Fitting a nanobody to a helical surface of a BetI-type repressor

A surface that mixes oily and charged side chains poses a double problem: a binder must cover the hydrophobic groups closely while leaving each charge either a partner or access to water. Here that surface is a largely helical site on the BetI-type transcriptional repressor C-terminal domain-containing protein of Burkholderia cepacia, and the binder is a 123-residue nanobody. All structures and outcomes below are computed, and none has been measured.

Target sequence: MTAEGRLEKVVRLLLEDGKQPRTQSLFVNFWALVQTQEFARKMLEEGYGFQRRVIAGFMEAVNPALSQAALARRAALVTAQIEGLIVLIPQRNRFPSDIKGIEDDAVMAVLALAKAP

Starting nanobody: EVQLLESGGGEVQPGGSLRLSCAASGFDIDLVNVSWYRQAPGKQREWVSIIEVGGSTKYAESVKGRFTISRDNAKNTLYLQMSSLRAEDTAVYYCARPFNVYLDFRGDDFLYWGQGTLVTVKP

This is the structural model for those sequences.
């Protein structure tokens, strides 16, 4: 499987995970705790830090010329896109009909970002 | 969708060996970190081992040197090779993958789990 194909599959996997209503409930309640609880802030930072490192590794395979700083920033944007898309489907396991297929656009945006100079 | 199916459990004598398998479906096993956990009767579930994207492995201190985690990407299967088994290793063993957000959160709600396979080490 190509480096681009692997990155595509990771993005689609994370989107599919985010479509699960249980996952959405956990994130929303966790974000509420983050406002007042230090343990929750630390867990959030570590969890998203891990996710960014994984995504950055897949992006690096697509574009080995990127600096580590650029990979970290771009992986953070990919993470933000995935989390933002999850917010659009509160307690649903699919996107509304007017934006059906947005997963393909999300993948296209991630691949374009990975390939950019 | 995401499914994890453990097998290979059974009864074994102290000092014996077993290999556990976890067949994954709904995702490619080499794209995420995957883990083994175990739960002894009356105890909390505890982490055993992880294999990370890229192949790095880590082990709980209680199993280090005796257990080896590995995966076969062509079969989409995670393995736990257990040796020098002891009575305290008796547990239901689970494979798990995270939602890729909460590496240090040990709650069951943040992982996909299999149904488990029972390992019994005779007294």
């Amino acid at each position: 499987m190509t480096a681009e194909g692997r990155l595509e599959k990771v993005v689609r996997l994370l989107l599919e995970d985010g479509k699960q209503p249980r996952t959405q409930s956990l994130f929303v309640n966790f974000w509420a705790l983050v406002q007042t609880q230090e343990f929750a802030r630390k867990m959030l930072e570590e969890g998203y830090g891990f996710q960014r490192r994984v995504i950055a590794g897949f992006m690096e395979a697509v574009n080995p010329a990127l600096s580590q700083a650029a990979l970290a920033r771009r992986a953070a944007l990919v993470t933000a896109q995935i989390e933002g898309l999850i917010v659009l489907i509160p307690q649903r396991n699919r996107f509304p009909s007017d934006i059906k297929g947005i997963e393909d656009d999300a993948v296209m945006a991630v691949l374009a970002l990975a390939k950019a100079p | 969708e995401v499914q994890l199916l453990e097998s290979g459990g059974g009864e074994v004598q102290p000092g014996g060996s077993l290999r556990l398998s976890c067949a994954a479906s709904g995702f490619d096993i080499d794209l995420v970190n995957v883990s083994w956990y175990r739960q002894a009767p009356g105890k909390q579930r505890e982490w055993v081992s992880i294999i990370e994207v890229g192949g790095s492995t880590k082990y709980a201190e209680s199993v280090k040197g005796r257990f080896t985690i590995s995966r076969d990407n062509a079969k989409n299967t995670l393995y736990l090779q257990m040796s020098s088994l002891r009575a305290e290793d008796t547990a239901v063993y689970y494979c798990a993958r995270p939602f890729n957000v909460y590496l240090d959160f040990r709650g069951d709600d943040f992982l996909y789990w299999g149904q488990g396979t029972l390992v019994t080490v005779k007294p």

Numbering is sequential along each chain and follows no antibody scheme. In the nanobody's first binding loop, CDR1, D28 and D30 form salt bridges with target K9 and R6, respectively. Binder F27 lies against target L13, L31 against target K9, V10 and F58, and N33 against target F50. In CDR2, V53 meets target F58. In CDR3, R97 pairs with target D17, Y102 touches target F27, F105 touches target M43, and D109 and F110 rest on target L26.

Every mutation is in the nanobody. Each candidate is made from, and compared with, the best design so far, called the parent.

1. N33D puts a charge on the CDR1 residue that lies against target F50. Per the model, binding moves neither up nor down appreciably, and the parent stays. Aspartate, similar in shape to asparagine, keeps the contact, although binder L31 loses target V10.

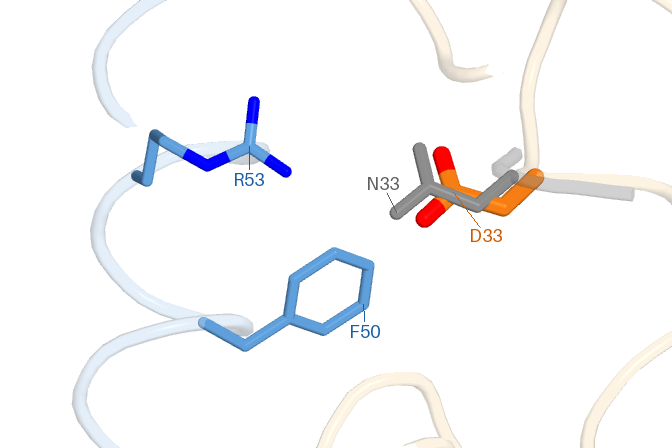
N33D beside target F50 and R53, with the old side chain gray, the new one orange and target residues blue. These views use one predicted model apiece and draw its polar contacts as dashes; the text goes by what most predictions agree on, which may be fewer bonds.

2. L31D changes the leucine against target K9, V10 and F58, while L111V and Y112R change residues that graze target R22 and target D17 and Q20, respectively. The predicted effect on binding is severely detrimental. No reliable bound arrangement emerges. Burying a carboxylate beside valine and phenylalanine is a plausible cost, but the mutations are not separated.

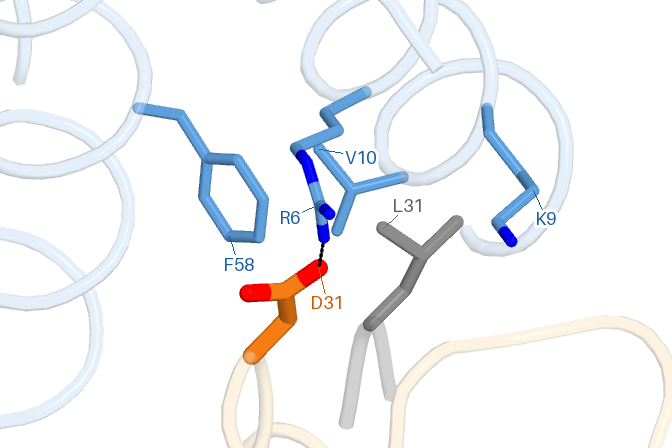
L31D with target R6, K9, V10 and F58.

3. R97H replaces the partner of target D17, V101L a residue that brushes target G47 and Q51, and F110W the ring on target L26. The set is worth a look, because it greatly impairs predicted binding. The nanobody cannot be placed with confidence. Mostly uncharged histidine is probably a poor substitute in a salt bridge, and the two larger side chains may add crowding.

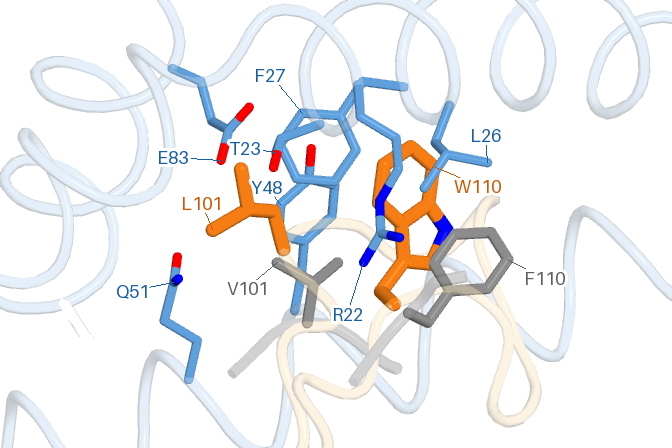
V101L and F110W laid onto the parent's pose, near target R22, T23, L26, F27, Y48 and Q51.

4. G26S alters a residue with no lasting contact, D30R reverses the charge paired with target R6, and N100F enlarges a residue lightly touching target L14 and Q51. Binding after these mutations: sharply reduced, as modelled. There is no dependable pose to inspect, though repulsion between the new arginine and target R6 is a reasonable suspect.

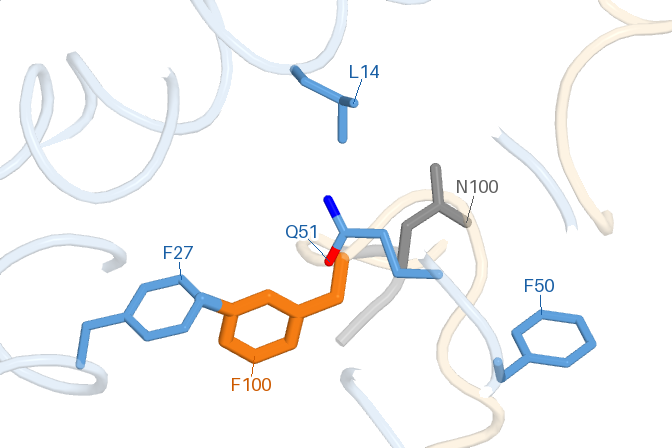
N100F with target L14, F27, F50 and Q51.

5. R97I removes the charge facing target D17, while N100L and V101H replace residues that skim target L14, G47 and Q51 between them. What these mutations do to predicted binding is weaken it greatly. The model finds no convincing complex. The lost salt bridge may again matter, though either companion mutation could contribute.

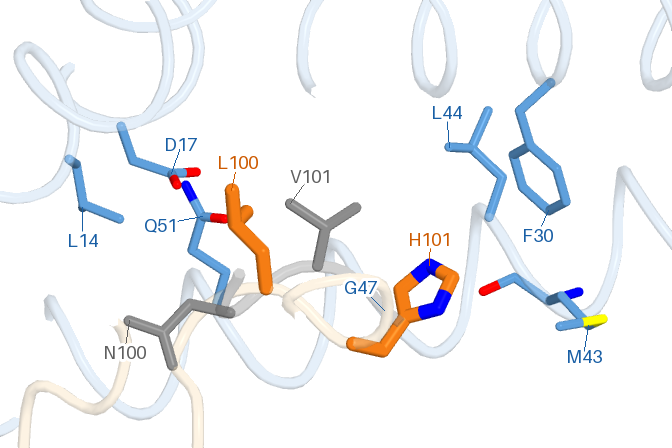
V101H and N100L with target L14, D17, F30, M43, L44, G47 and Q51.

6. N100V and V101L change the same two lightly engaged residues, and D104P changes one with no stable contact. Per the model, binding stays about level, so the parent is retained. The pose shifts: V100 meets target L13 and L14, L101 meets target L14, D17 and F27, and both make backbone hydrogen bonds to D17. P104 covers target L26, F27 and F30. However, binder L31 leaves target V10 and F58, so losses in CDR1 may offset gains in CDR3.

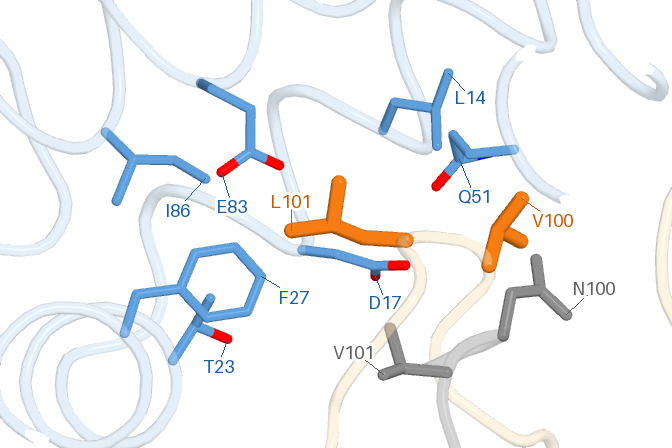
V101L and N100V near target L14, D17, T23, F27 and Q51, with the parent laid onto the new pose.

7. Y102A removes the ring against target F27, and D109Y and F110Y change the residues on target L26. The computed effect on binding is roughly neutral, and none is kept. A102 touches target Q51, Y109 only grazes target R22, Y110 has no persistent contact, and binder L31 loses target V10. The original contacts may contribute little in this parent.

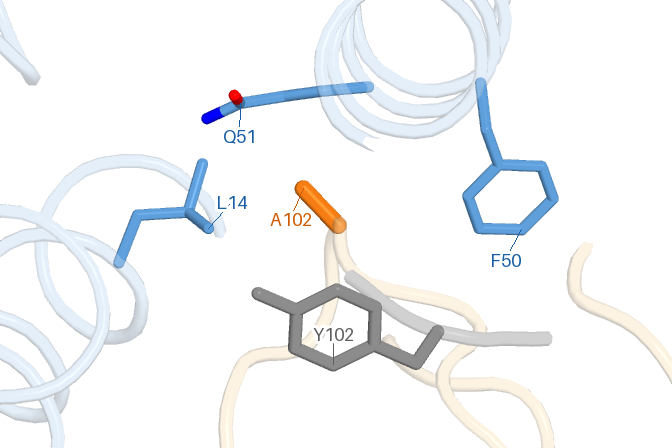
Y102A near target L14, F50 and Q51, with the parent laid onto the new pose.

8. R97V replaces the partner of target D17, L103Y a residue just reaching target G47, and D109E one on target L26. This candidate deserves a look, because it badly impairs modelled binding. No trustworthy pose results. Three different replacements of R97 now accompany large losses, which suggests that its salt bridge matters, although it is never mutated alone.

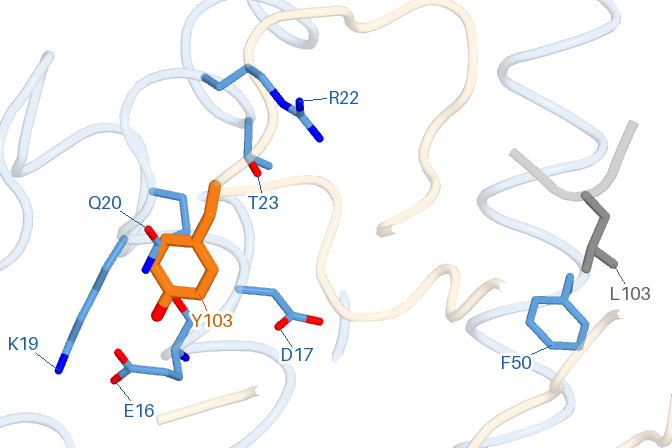
L103Y laid onto the parent's pose, near target E16, D17, K19, Q20, R22, T23 and F50.

9. V101A trims the valine that brushes target G47 and Q51. Binding after this mutation: improved, by prediction, and the candidate becomes the parent. A101 now lies against target L13 and makes a backbone hydrogen bond to target D17. Removing the branched side chain probably lets the loop settle differently, and several neighbouring CDR3 residues have new contacts in this parent.

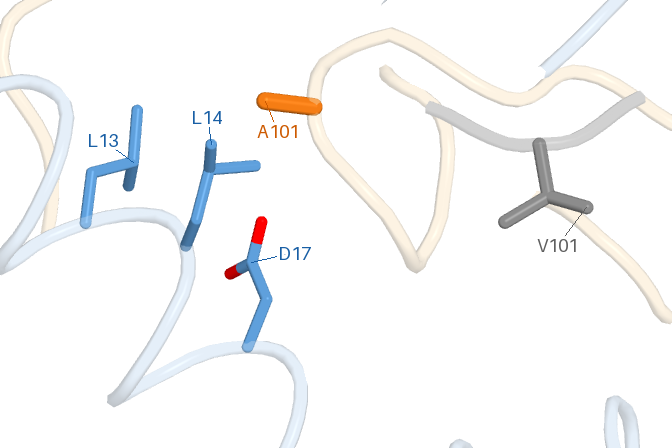
V101A near target L13, L14 and D17, with the previous parent laid onto the new pose.

10. F99L replaces a ring that now rests on target R22, T23 and L26. What it does to expected binding is leave it about as is, and the parent stays. Leucine holds target R22 and T23 but gives up L26, suggesting that the ring's extra reach is dispensable.

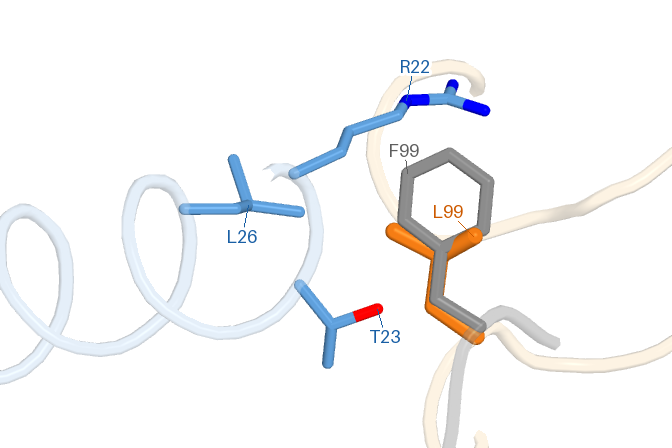
F99L with target R22, T23 and L26.

11. L31F enlarges the residue on target K9 and F58. Y102I replaces a ring contacting target V10, L14, F50, Q51 and V54, and L103A shortens the leucine on target F27, G47 and Y48. Per the model, binding moves steeply downward. In a shifted pose, F31 adds target R6 and V10, but I102 loses target V10 and F50, and A103 makes only glancing contact. Poorer CDR3 packing plausibly outweighs any gain in CDR1.

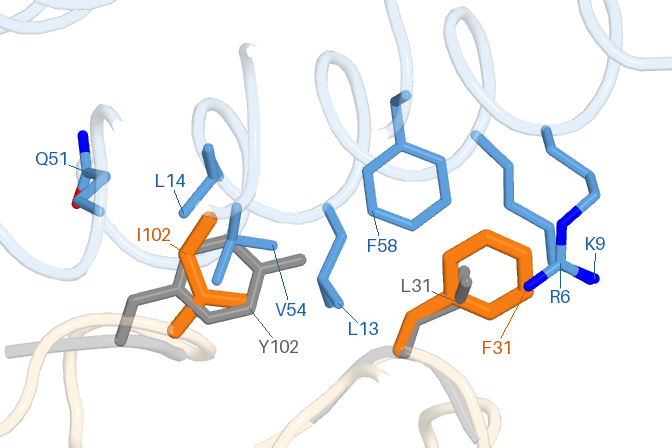
Y102I and L31F with target R6, K9, L13, L14, Q51, V54 and F58.

12. N33D, at the residue against target F50, is now made in the parent carrying A101. The predicted effect on binding is strongly detrimental. D33 still touches target F50, so the contacts do not explain the loss. A mutation tolerated in one parent need not be tolerated in the next.

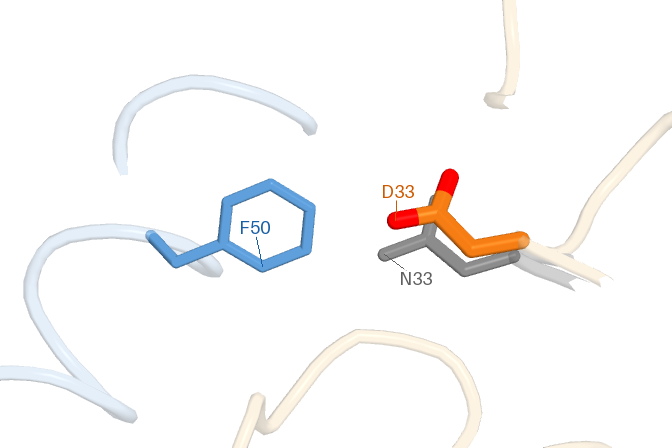
N33D beside target F50.

13. L31E charges the residue on target K9 and F58, N100H changes one now on target F27, and Y102G deletes the ring among target V10, L14, F50, Q51 and V54. The combination merits a look, because it severely impairs computed binding. No pose is credible enough to read. Stripping hydrophobic packing from two loops at once is a likely cause.

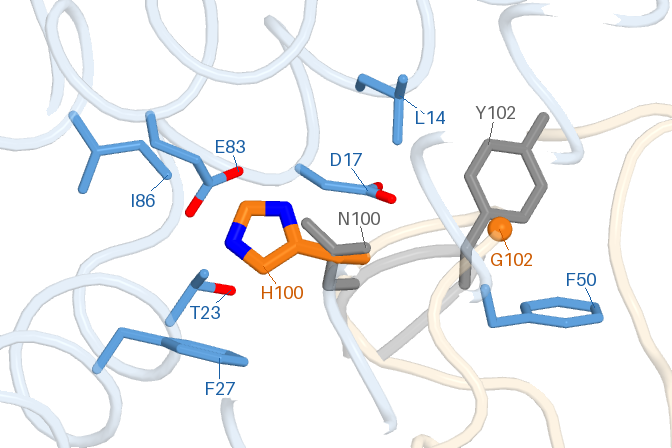
Y102G and N100H with target L14, D17, T23, F27 and F50.

14. D28E lengthens the partner of target K9, E52D shortens a CDR2 residue grazing target F50, and L103V trims the leucine on target F27, G47 and Y48. Binding after these mutations: essentially unchanged, as modelled, so the parent stays. E28 keeps the salt bridge and also leans on K9, while D52 and V103 retain the old contacts. Preserving charge and hydrophobic character appears sufficient here.

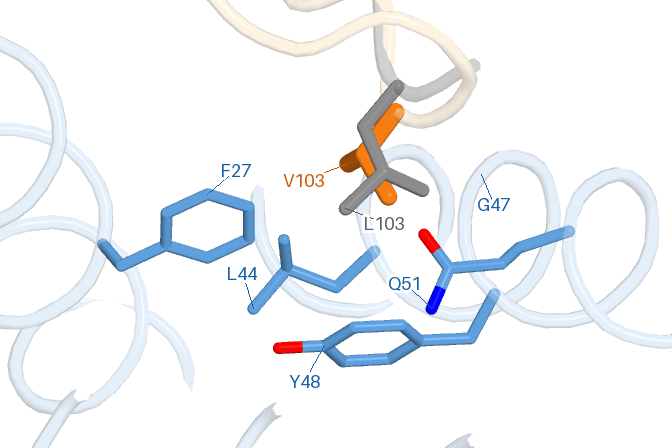
L103V with target F27, L44, G47, Y48 and Q51.

15. A101W replaces the alanine that touches target L13 and makes a backbone hydrogen bond to target D17. What it does to predicted binding is weaken it. The pose shifts, and W101 lies on target Q51 instead. Binder R97 gains target L13 and binder L103 gains target F30, but Y102 loses target V10, L14 and F50. The bulky indole seems to unseat its neighbour.

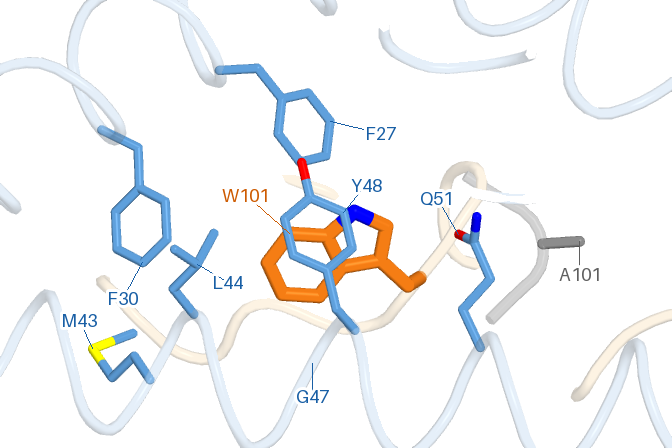
A101W near target F27, F30, M43, L44, G47, Y48 and Q51, with the parent laid onto the new pose.

16. D28E again lengthens the partner of target K9, L103E puts an acid where leucine meets target F27, G47 and Y48, and R106A shortens a residue without a regular contact. Per the model, binding moves downward. E28 keeps its salt bridge, but E103 disengages, A101 loses target L13 and D17, and Y102 trades target V10 for target F27. Since D28E is tolerated alongside valine at 103, the charge at 103 is the leading suspect, though R106A cannot be excluded.

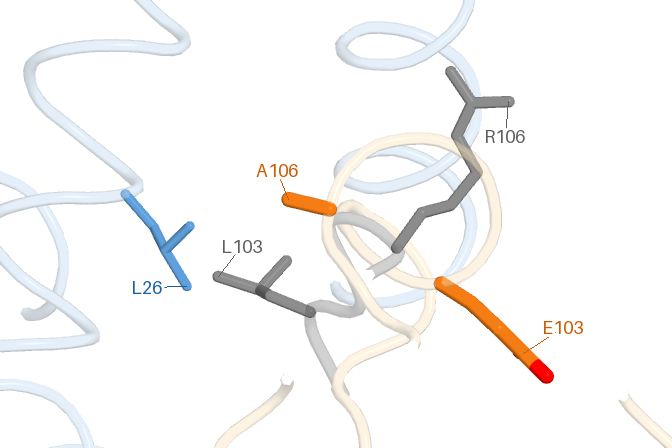
L103E and R106A with target L26, the parent laid onto the new pose.

17. F99L changes the ring on target R22, T23 and L26, N100I the amide on target F27, and F105L the ring on target F27, F30 and M43. The predicted effect on binding is favorable, and all three pass into the new parent. L99 keeps only target R22, while I100 adds target T23 and L105 adds target L44. Binder A101 gains a backbone hydrogen bond to target Q51, and F110 reaches target F30. Aliphatic side chains may fit this hydrophobic patch more closely. F99L alone is neutral, which points toward the other two mutations or the combination.

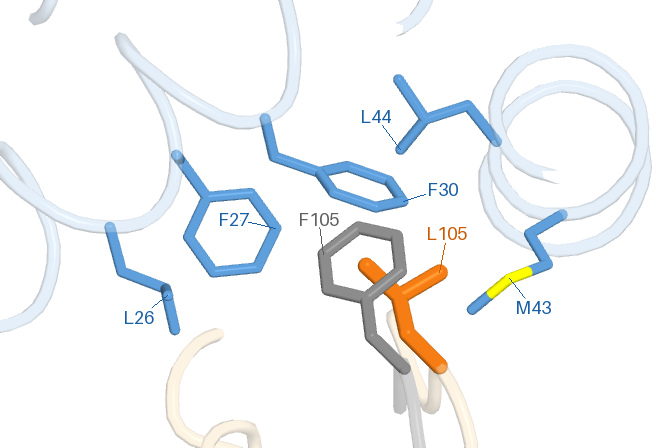
F105L with target L26, F27, F30, M43 and L44.

18. L31R charges the residue on target K9 and F58, I100A shortens the one on target T23 and F27, and F110V removes the ring on target L26, F27 and F30. These are worth a look, because they greatly impair expected binding. The model cannot settle on a complex. Arginine may be repelled by target K9, and the smaller side chains probably leave hydrophobic surface uncovered.

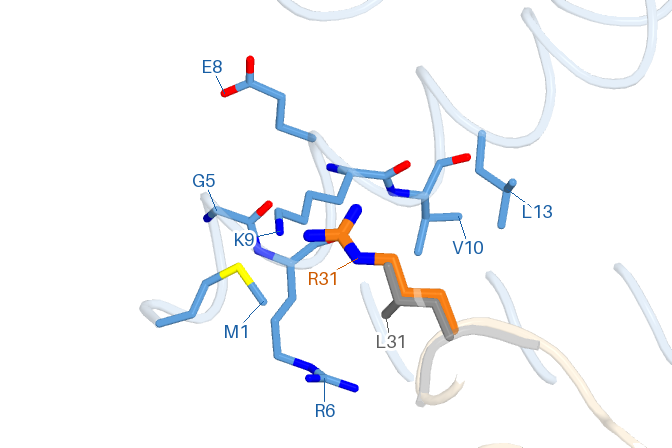
L31R laid onto the parent's pose, near target G5, R6, E8, K9, V10 and L13.

19. I100N, A101V and L105F restore three starting residues. In the parent, I100 touches target T23 and F27, A101 engages target L13, D17 and Q51, and L105 covers target F27, F30, M43 and L44. Binding after these mutations: much reduced, by prediction. N100 loses target T23, F105 loses target L44, and V101 touches target L13 and L14 without the backbone hydrogen bonds. New contacts elsewhere, including a backbone hydrogen bond between binder D109 and target R22, apparently do not compensate.

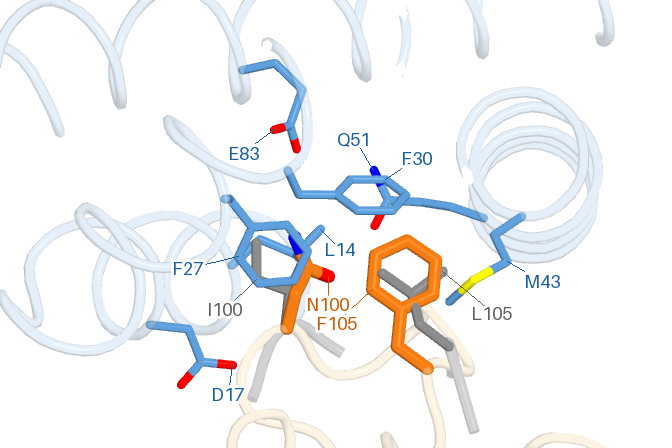
L105F and I100N with target L14, D17, F27, F30, M43 and Q51.

The best design overall is candidate 17, which carries F99L, N100I, V101A and F105L. It is predicted to bind far better than the starting nanobody, with moderate confidence in the modelled interface.

Final sequence: EVQLLESGGGEVQPGGSLRLSCAASGFDIDLVNVSWYRQAPGKQREWVSIIEVGGSTKYAESVKGRFTISRDNAKNTLYLQMSSLRAEDTAVYYCARPLIAYLDLRGDDFLYWGQGTLVTVKP

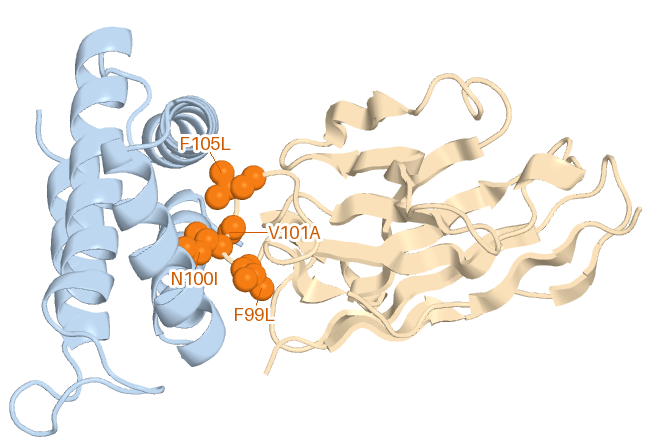
The whole final complex, with the target pale blue, the nanobody pale orange and the side chains that differ from the start as orange spheres.

The predictions favor a closely fitted hydrophobic CDR3 supported by complementary charges. Binder positions 28 and 30 offer acids to target K9 and R6, and R97 pairs with target D17. The final model also pairs R106 with target E46. Leucine suits position 31 against target K9 and F58, and neutral asparagine is preferred over aspartate at 33, beside target F50.

Within CDR3, the clearest preference is for alanine over valine or tryptophan at 101, where the final design makes backbone hydrogen bonds to target D17 and Q51. The other preferences rest on combined mutations: tyrosine at 102 against target V10, L14, Q51 and V54, leucine or valine at 103 against target F27, G47 and Y48, and I100, L105 and F110 around the patch formed by target L26, F27, F30, M43 and L44. Position 99 accepts leucine or phenylalanine. The predictions disfavor candidates that put charge at 31 or 103, reverse the charge at 30, give up R97, or strip large hydrophobic side chains from the loop once A101 is in place.